Designing a minibinder against a Teredinibacter PA2817 family protein

The surface this binder covers on its target, a PA2817 family protein from Teredinibacter, is a patchwork of helices and loops that mixes acidic side chains, glutamines, exposed backbone and hydrophobic spots. The 63-residue minibinder meets it mainly with its second and third helices.

Target sequence: MSDVLGAEYRDFHQQLVIELQAKIKTLPPFNSTETGIIDPDNALFVTRLNALASDLNAQEDGVPLGQWLVSNVIMRYPHITPEIPRDLFWFFGGDCMHFLGEEEIEKFQQLEEAFHDNTATSDNPHTYASLRTALFGVRKLFKAP

Starting binder: SFFEDYSDEEIEELVEEFLEEMEEKGLEGNPVKKRIYFKKFIRERRIFSSEAFQRLYEIVKSR

Modelled complex:
């Protein structure tokens, strides 16, 4: 699925997962080896998080595993939910799309279409990250009620 | 899952609906647009089941 938009698009989301993995490991219960190791649900979560972060592409672009991980954060670790980049809710889809607003959905669609069109038609195409910054970097307009 | 399960008949009906919408938009041969519009289709119909998402996408990407 991510291969349709290319390796740059996939690598962008892979990096988001790696950064999320690192952040999660600084938060309870995952910041304590005793707590994280003893509880089998916490151990399973970390195992699957590590697998997703190691190779997003090997897991069908992480869609089944990513959807599971996001759902588990929401259900079991709600203090971690704010740390999940909104891009990953869009990228994985499924249950977590419930949390995206209509404005966010329109911007993610615009971003993906702009990236596709720019890559297909430009001699010097903008990167996915730069197009994302153009659409979401005006944060005051995005967050304004 | 958090959300309702879908029968095989419901899945097939949704697949047909999605593919008809793509045909009406003239986008049936565009895999990038299919991917983009599939997620919009899911959101607009409030299909919040990850199982349904996975089942639907596997079918629509092959057709």
């Amino acid at each position: 699925m991510s291969d349709v938009l290319g390796a740059e698009y996939r690598d962008f989301h892979q990096q988001l997962v790696i950064e999320l993995q690192a952040k999660i490991k600084t938060l309870p219960p995952f910041n304590s080896t005793e707590t994280g190791i003893i509880d089998p649900d916490n151990a399973l979560f970390v195992t699957r998080l590590n697998a997703l972060a190691s190779d997003l592409n090997a897991q069908e672009d992480g869609v089944p595993l990513g959807q599971w991980l996001v759902s588990n954060v929401i259900m079991r670790y709600p203090h971690i939910t704010p740390e999940i980049p909104r891009d990953l809710f869009w990228f994985f889809g499924g249950d977590c799309m419930h949390f995206l607003g209509e404005e966010e959905i329109e911007k993610f669609q615009q971003l993906e279409e702009a990236f596709h069109d720019n890559t297909a038609t430009s001699d010097n195409p903008h990167t996915y990250a730069s197009l994302r910054t153009a659409l979401f970097g005006v944060r005051k307009l995005f967050k304004a009620p | 899952s958090f959300f309702e399960d879908y029968s095989d008949e419901e899945i097939e009906e949704l697949v047909e609906e999605f593919l008809e919408e793509m045909e009406e938009k003239g986008l049936e041969g565009n895999p990038v647009k299919k991917r983009i519009y599939f997620k919009k289709f899911i959101r607009e119909r409030r299909i919040f089941s990850s199982e349904a998402f996975q089942r639907l996408y596997e079918i629509v990407k092959s057709r």

Every structure and outcome here is a computer prediction, untested by experiment. Each trial makes one swap in the current lead, the best binder so far, and is compared with it.

1. What happens when Arg35Glu reverses a charge in the binder's second helix? Predicted binding is about the same, so the starting design stays. The arginine touches target Met1, hydrogen-bonds to Tyr9 and forms a salt bridge with Glu112, while glutamate finds no lasting partner. The contacts do not explain why losing them costs so little.

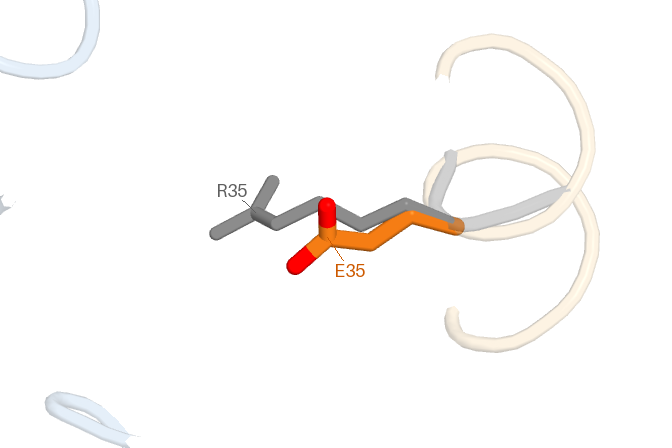
Arg35Glu, with the old binder overlaid on the new pose, the old side chain gray and the new one orange; target residues, blue in close-ups, are too distant to appear. In every panel, a dashed line is a polar contact in that particular model; some don't hold up in repeat predictions, and the text doesn't count them.

2. Does shortening an amide in the third helix, Gln54Asn, matter? It brings a large predicted gain and becomes the current lead. Both side chains hydrogen-bond to target Gln67, but asparagine gives up contact with Pro64, and binder Phe2 leaves the target. A shorter side chain may hold that bond with less flexibility to lose, though the contacts hardly account for so large a gain.

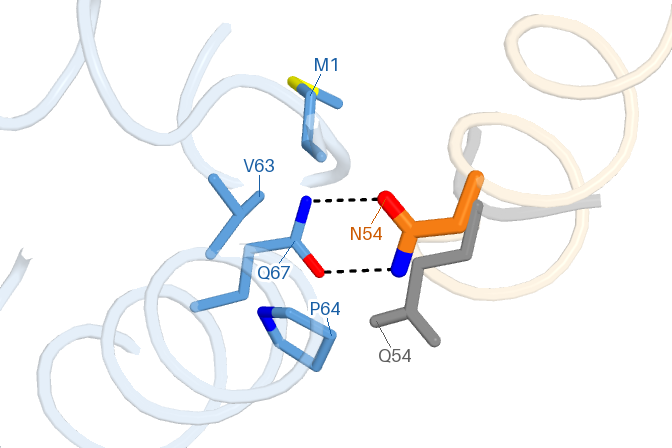
Gln54Asn beside target Val63, Pro64 and Gln67.

3. How does an aromatic ring fare in the second helix, with Lys40Phe? The swap is expected to hurt and is dropped. Phenylalanine still rests against target Gln109, but loses lysine's hydrogen bond to it and the salt bridge to Glu106. This polar patch seems to prefer a polar partner.

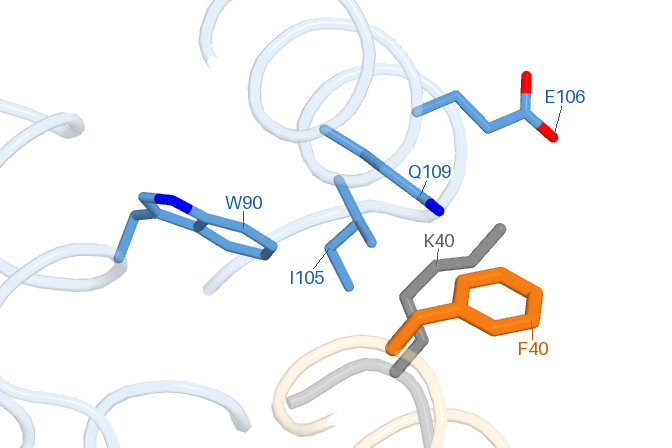
Lys40Phe with target Trp90, Ile105, Glu106 and Gln109.

4. What about a smaller side chain in the third helix, Tyr57Val? This variant is predicted to bind more weakly, so tyrosine stays. Tyrosine has no persistent target contact in the current lead, whereas valine touches target Asp61. Elsewhere, binder Lys39 loses its hydrogen bond to the backbone of target Phe91, so the cost may be indirect.

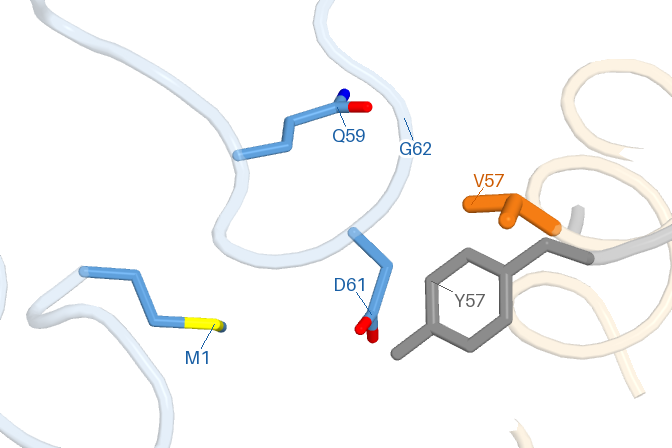
Tyr57Val with target Met1, Gln59, Asp61 and Gly62.

5. What does added bulk early in the second helix, Val32Tyr, do? The prediction barely moves, and valine is retained. Valine lies against target Val4, Leu5 and His116, and tyrosine keeps Leu5 and His116. The site appears to accept a ring without rewarding it.

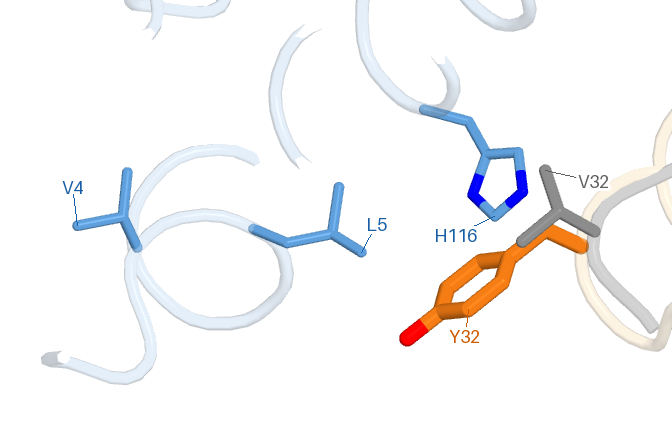
Val32Tyr near target Val4, Leu5 and His116.

6. And a tyrosine one turn further along, Ile36Tyr? The result is a predicted loss, and the swap is discarded. Isoleucine nestles among target Gln109, Glu112 and Glu113; tyrosine leaves the glutamates for Trp90 and Ile105. Binder Lys39 again loses its bond to target Phe91, suggesting that the larger ring disturbs how the helix sits.

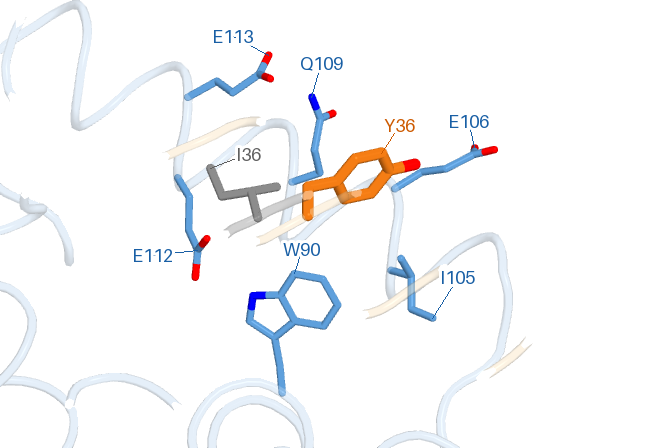
Ile36Tyr among target Trp90, Ile105, Gln109, Glu112 and Glu113.

7. Does the kind of positive charge in the second helix matter, as in Lys39Arg? Arginine is expected to help, and it joins the current lead. It keeps lysine's hydrogen bonds to the backbone of target Trp90 and Phe91, still leans on Trp90, and also reaches Met97. Its broad, flat tip probably fills this spot better, even though binder Arg35 and Arg43 lose salt bridges.

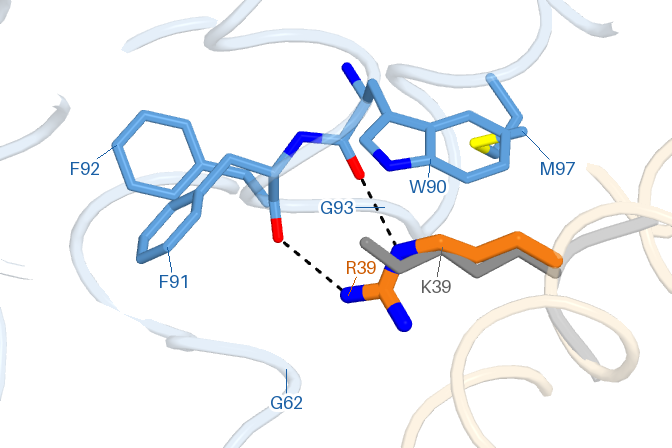
Lys39Arg with target Trp90, Phe91 and Met97.

8. What follows from Ser50Val, at the start of the third helix? The predicted loss is large, so serine remains. Serine touches target Gln67 and hydrogen-bonds to the side chain and backbone of Asp95. Valine presses against both residues without those bonds, and its branched, nonpolar bulk may crowd a tight spot.

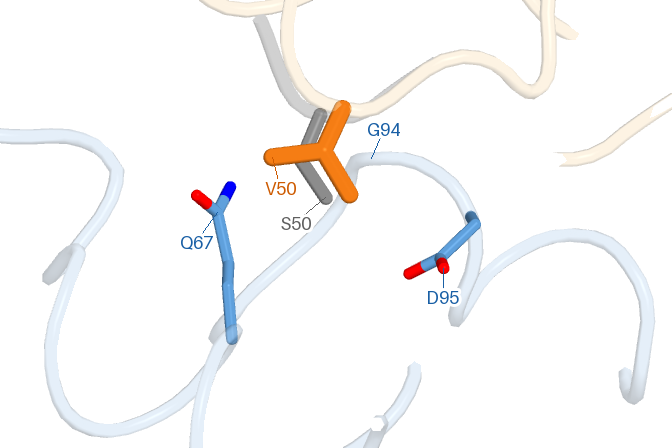
Ser50Val beside target Gln67, Gly94 and Asp95.

9. How does trading a charge for a ring late in the second helix, Arg43Tyr, turn out? The variant is predicted to bind more tightly and becomes the current lead. Arginine hydrogen-bonds to the backbone of target Met97 and Leu100 and touches Ile105. Tyrosine bonds to the backbone of Leu100 and Glu102 and lies across both residues and Ile105, so broader packing is a plausible cause. Binder Arg35 and Arg46 also gain salt bridges to target Glu112 and Glu102, respectively.

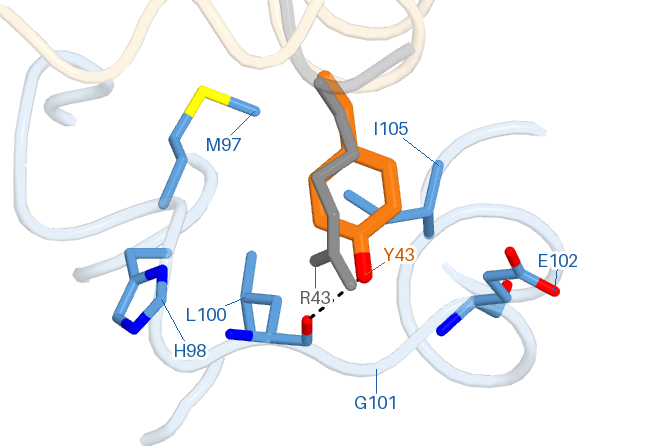
Arg43Tyr with target Met97, Leu100, Glu102 and Ile105.

10. Does Asn30Ser, in the loop before the second helix, make a difference? No real change is predicted, and the current lead stands. Asparagine only grazes target His116 and serine makes no regular contact, so little seems to be at stake.

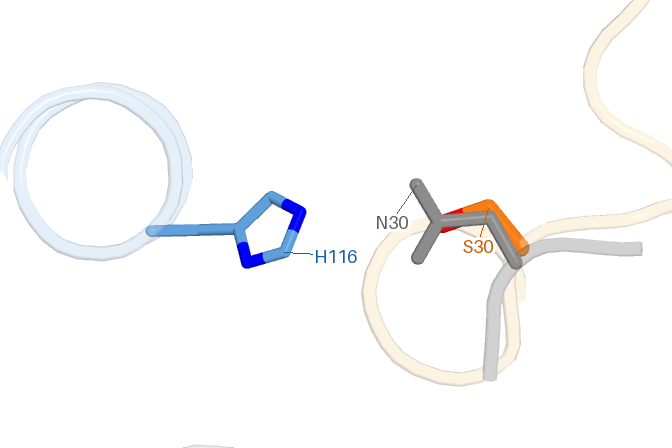
Asn30Ser near target His116.

11. What if Ser49Asp puts a negative charge in the loop before the third helix? Predicted binding holds level, and the swap is not kept. Either residue merely brushes target Gly94 and Asp95, perhaps too lightly for the like charges to matter.

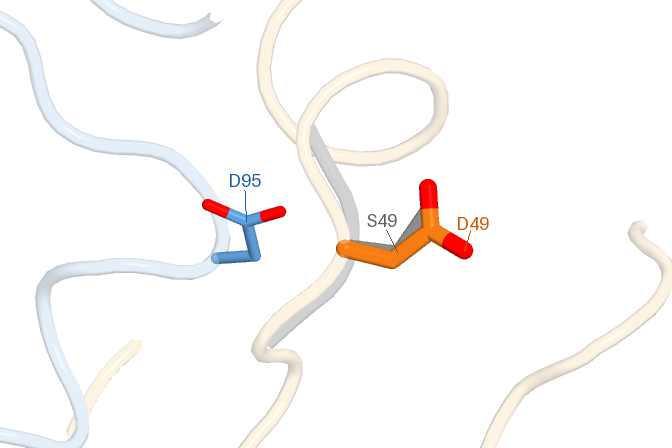
Ser49Asp near target Asp95.

12. How about a larger ring in that loop, Phe48Trp? The computed outcome is a tie, so phenylalanine stays. Both rings sit against target Met97 and His98, and tryptophan's extra area finds no new partner.

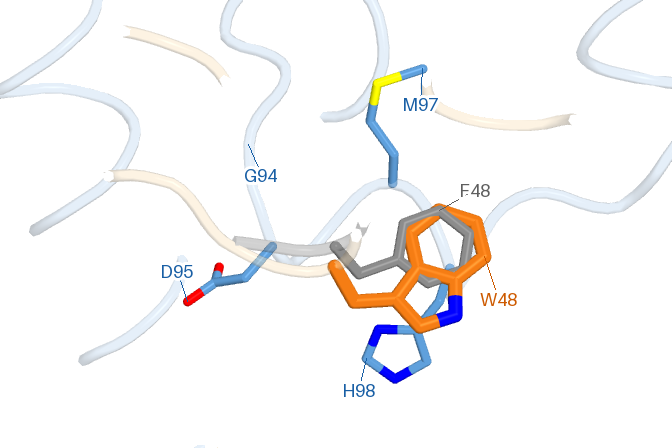
Phe48Trp with target Gly94, Asp95, Met97 and His98.

13. Does the binder's N-terminal loop respond to Phe3Asp? The swap is predicted to be neutral and is left out. Although Phe3 touches target Asp95 in the starting design, it has no stable contact in the current lead. Neither does aspartate, which probably explains the indifference.

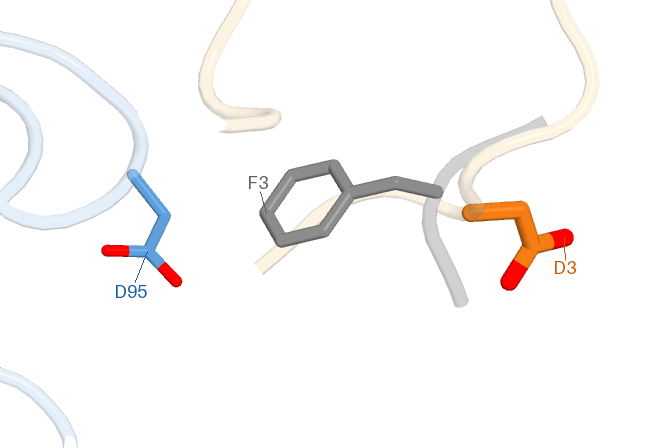
Phe3Asp with target Asp95.

14. What happens when Tyr43Phe removes a hydroxyl from the second helix? Expected binding is much the same, and tyrosine is retained. Phenylalanine loses the hydrogen bonds to the backbone of target Leu100 and Glu102, yet covers Gly101, Glu102 and Ile105. This suggests that the ring matters more than the hydroxyl.

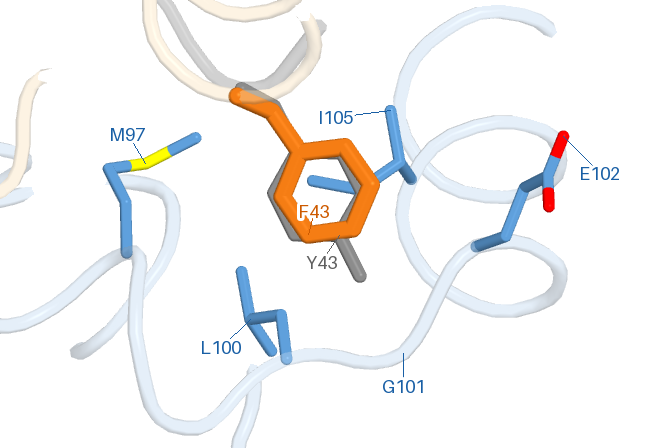
Tyr43Phe beside target Leu100, Gly101, Glu102 and Ile105.

15. Does trimming its neighbour, Ile42Val, register? Neither a gain nor a loss is predicted, so isoleucine stays. Its faint contact with target Met97 disappears with valine. Binder Phe53 also leaves Met97 while binder Tyr43 picks it up, and these shifts may offset one another.

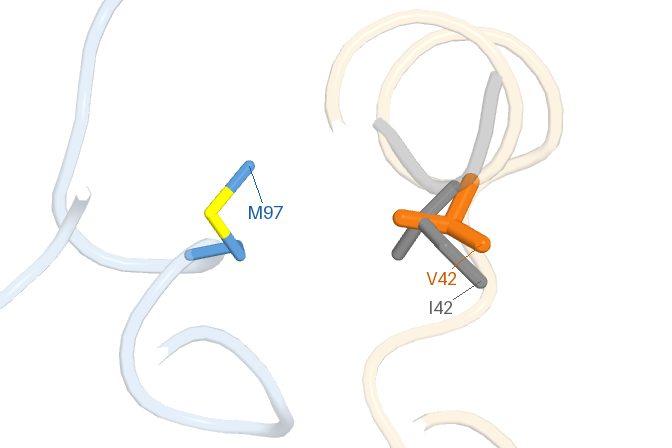
Ile42Val near target Met97.

16. How does the third helix take Ser50Ala? The prediction is essentially unchanged, and serine is kept. Alanine still touches target Gln67 but cannot make serine's side-chain hydrogen bonds to Asp95. Those bonds therefore look dispensable, which points to bulk as valine's problem in trial 8.

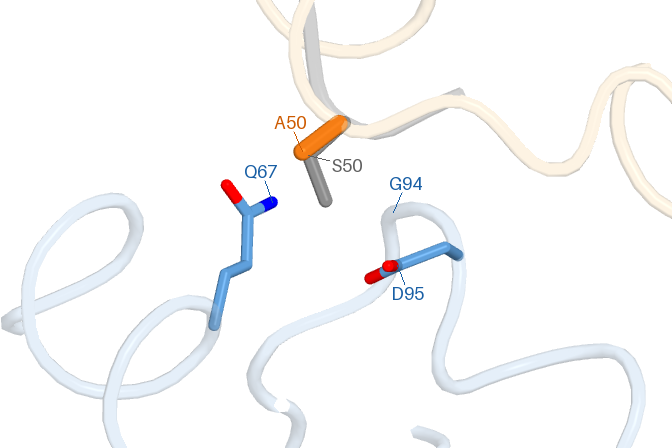
Ser50Ala beside target Gln67, Gly94 and Asp95.

17. What does a polar side chain of similar shape, Val32Thr, do in the second helix? It is predicted to bind about as tightly and is not adopted. Threonine preserves valine's contacts with target Val4, Leu5 and His116 and adds a hydrogen bond to the Val4 backbone. That bond may only repay the cost of taking the hydroxyl out of water.

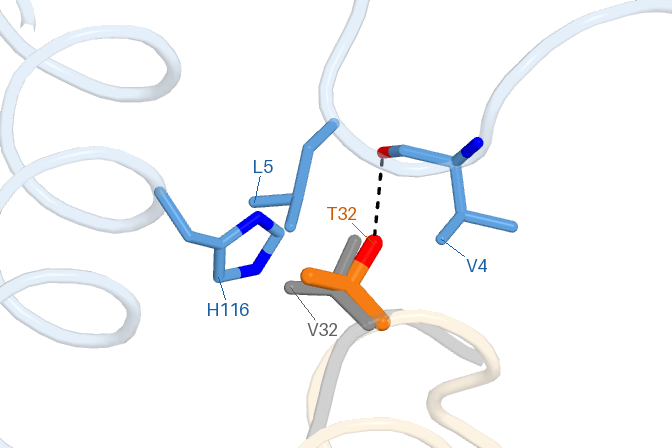
Val32Thr near target Val4, Leu5 and His116.

The best design is the one from trial 9, carrying Gln54Asn, Lys39Arg and Arg43Tyr. It shows a large predicted gain over the start, and its interface is modelled with confidence.

Final binder: SFFEDYSDEEIEELVEEFLEEMEEKGLEGNPVKKRIYFRKFIYERRIFSSEAFNRLYEIVKSR

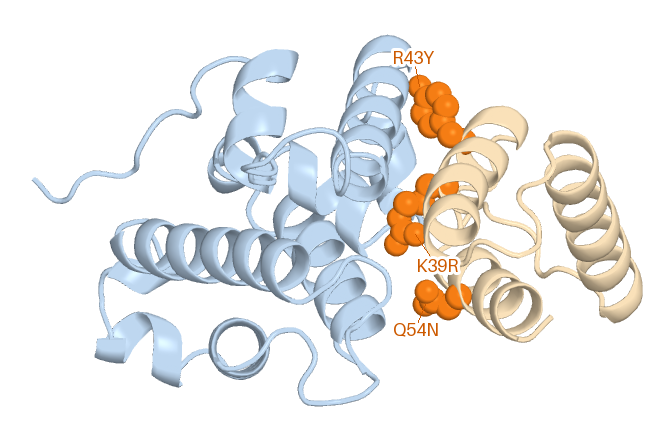
The whole final complex, with the target pale blue, the binder pale orange and the side chains changed by Gln54Asn, Lys39Arg and Arg43Tyr as orange spheres.

So what does this target want from a binder? Along the binder's second helix, the predictions favor isoleucine at 36 against target Gln109, Glu112 and Glu113, and arginine at 39 to reach Met97 and the backbone of Trp90 and Phe91. They also favor lysine at 40 beside target Gln109, and an aromatic ring at 43 over Glu102 and Ile105. On the third helix, they favor a small residue at 50, asparagine at 54 facing target Gln67, and tyrosine over valine at 57.

The predictions argue against the rings tried at binder positions 36 and 40, and most strongly against branched bulk at 50. Positions 3, 30, 32, 35, 42, 48 and 49 tolerate the swaps tried. Since hydrogen bonds come and go at 32, 43 and 50 with little predicted effect, side-chain fit appears to be a better guide here than hydrogen bonding alone.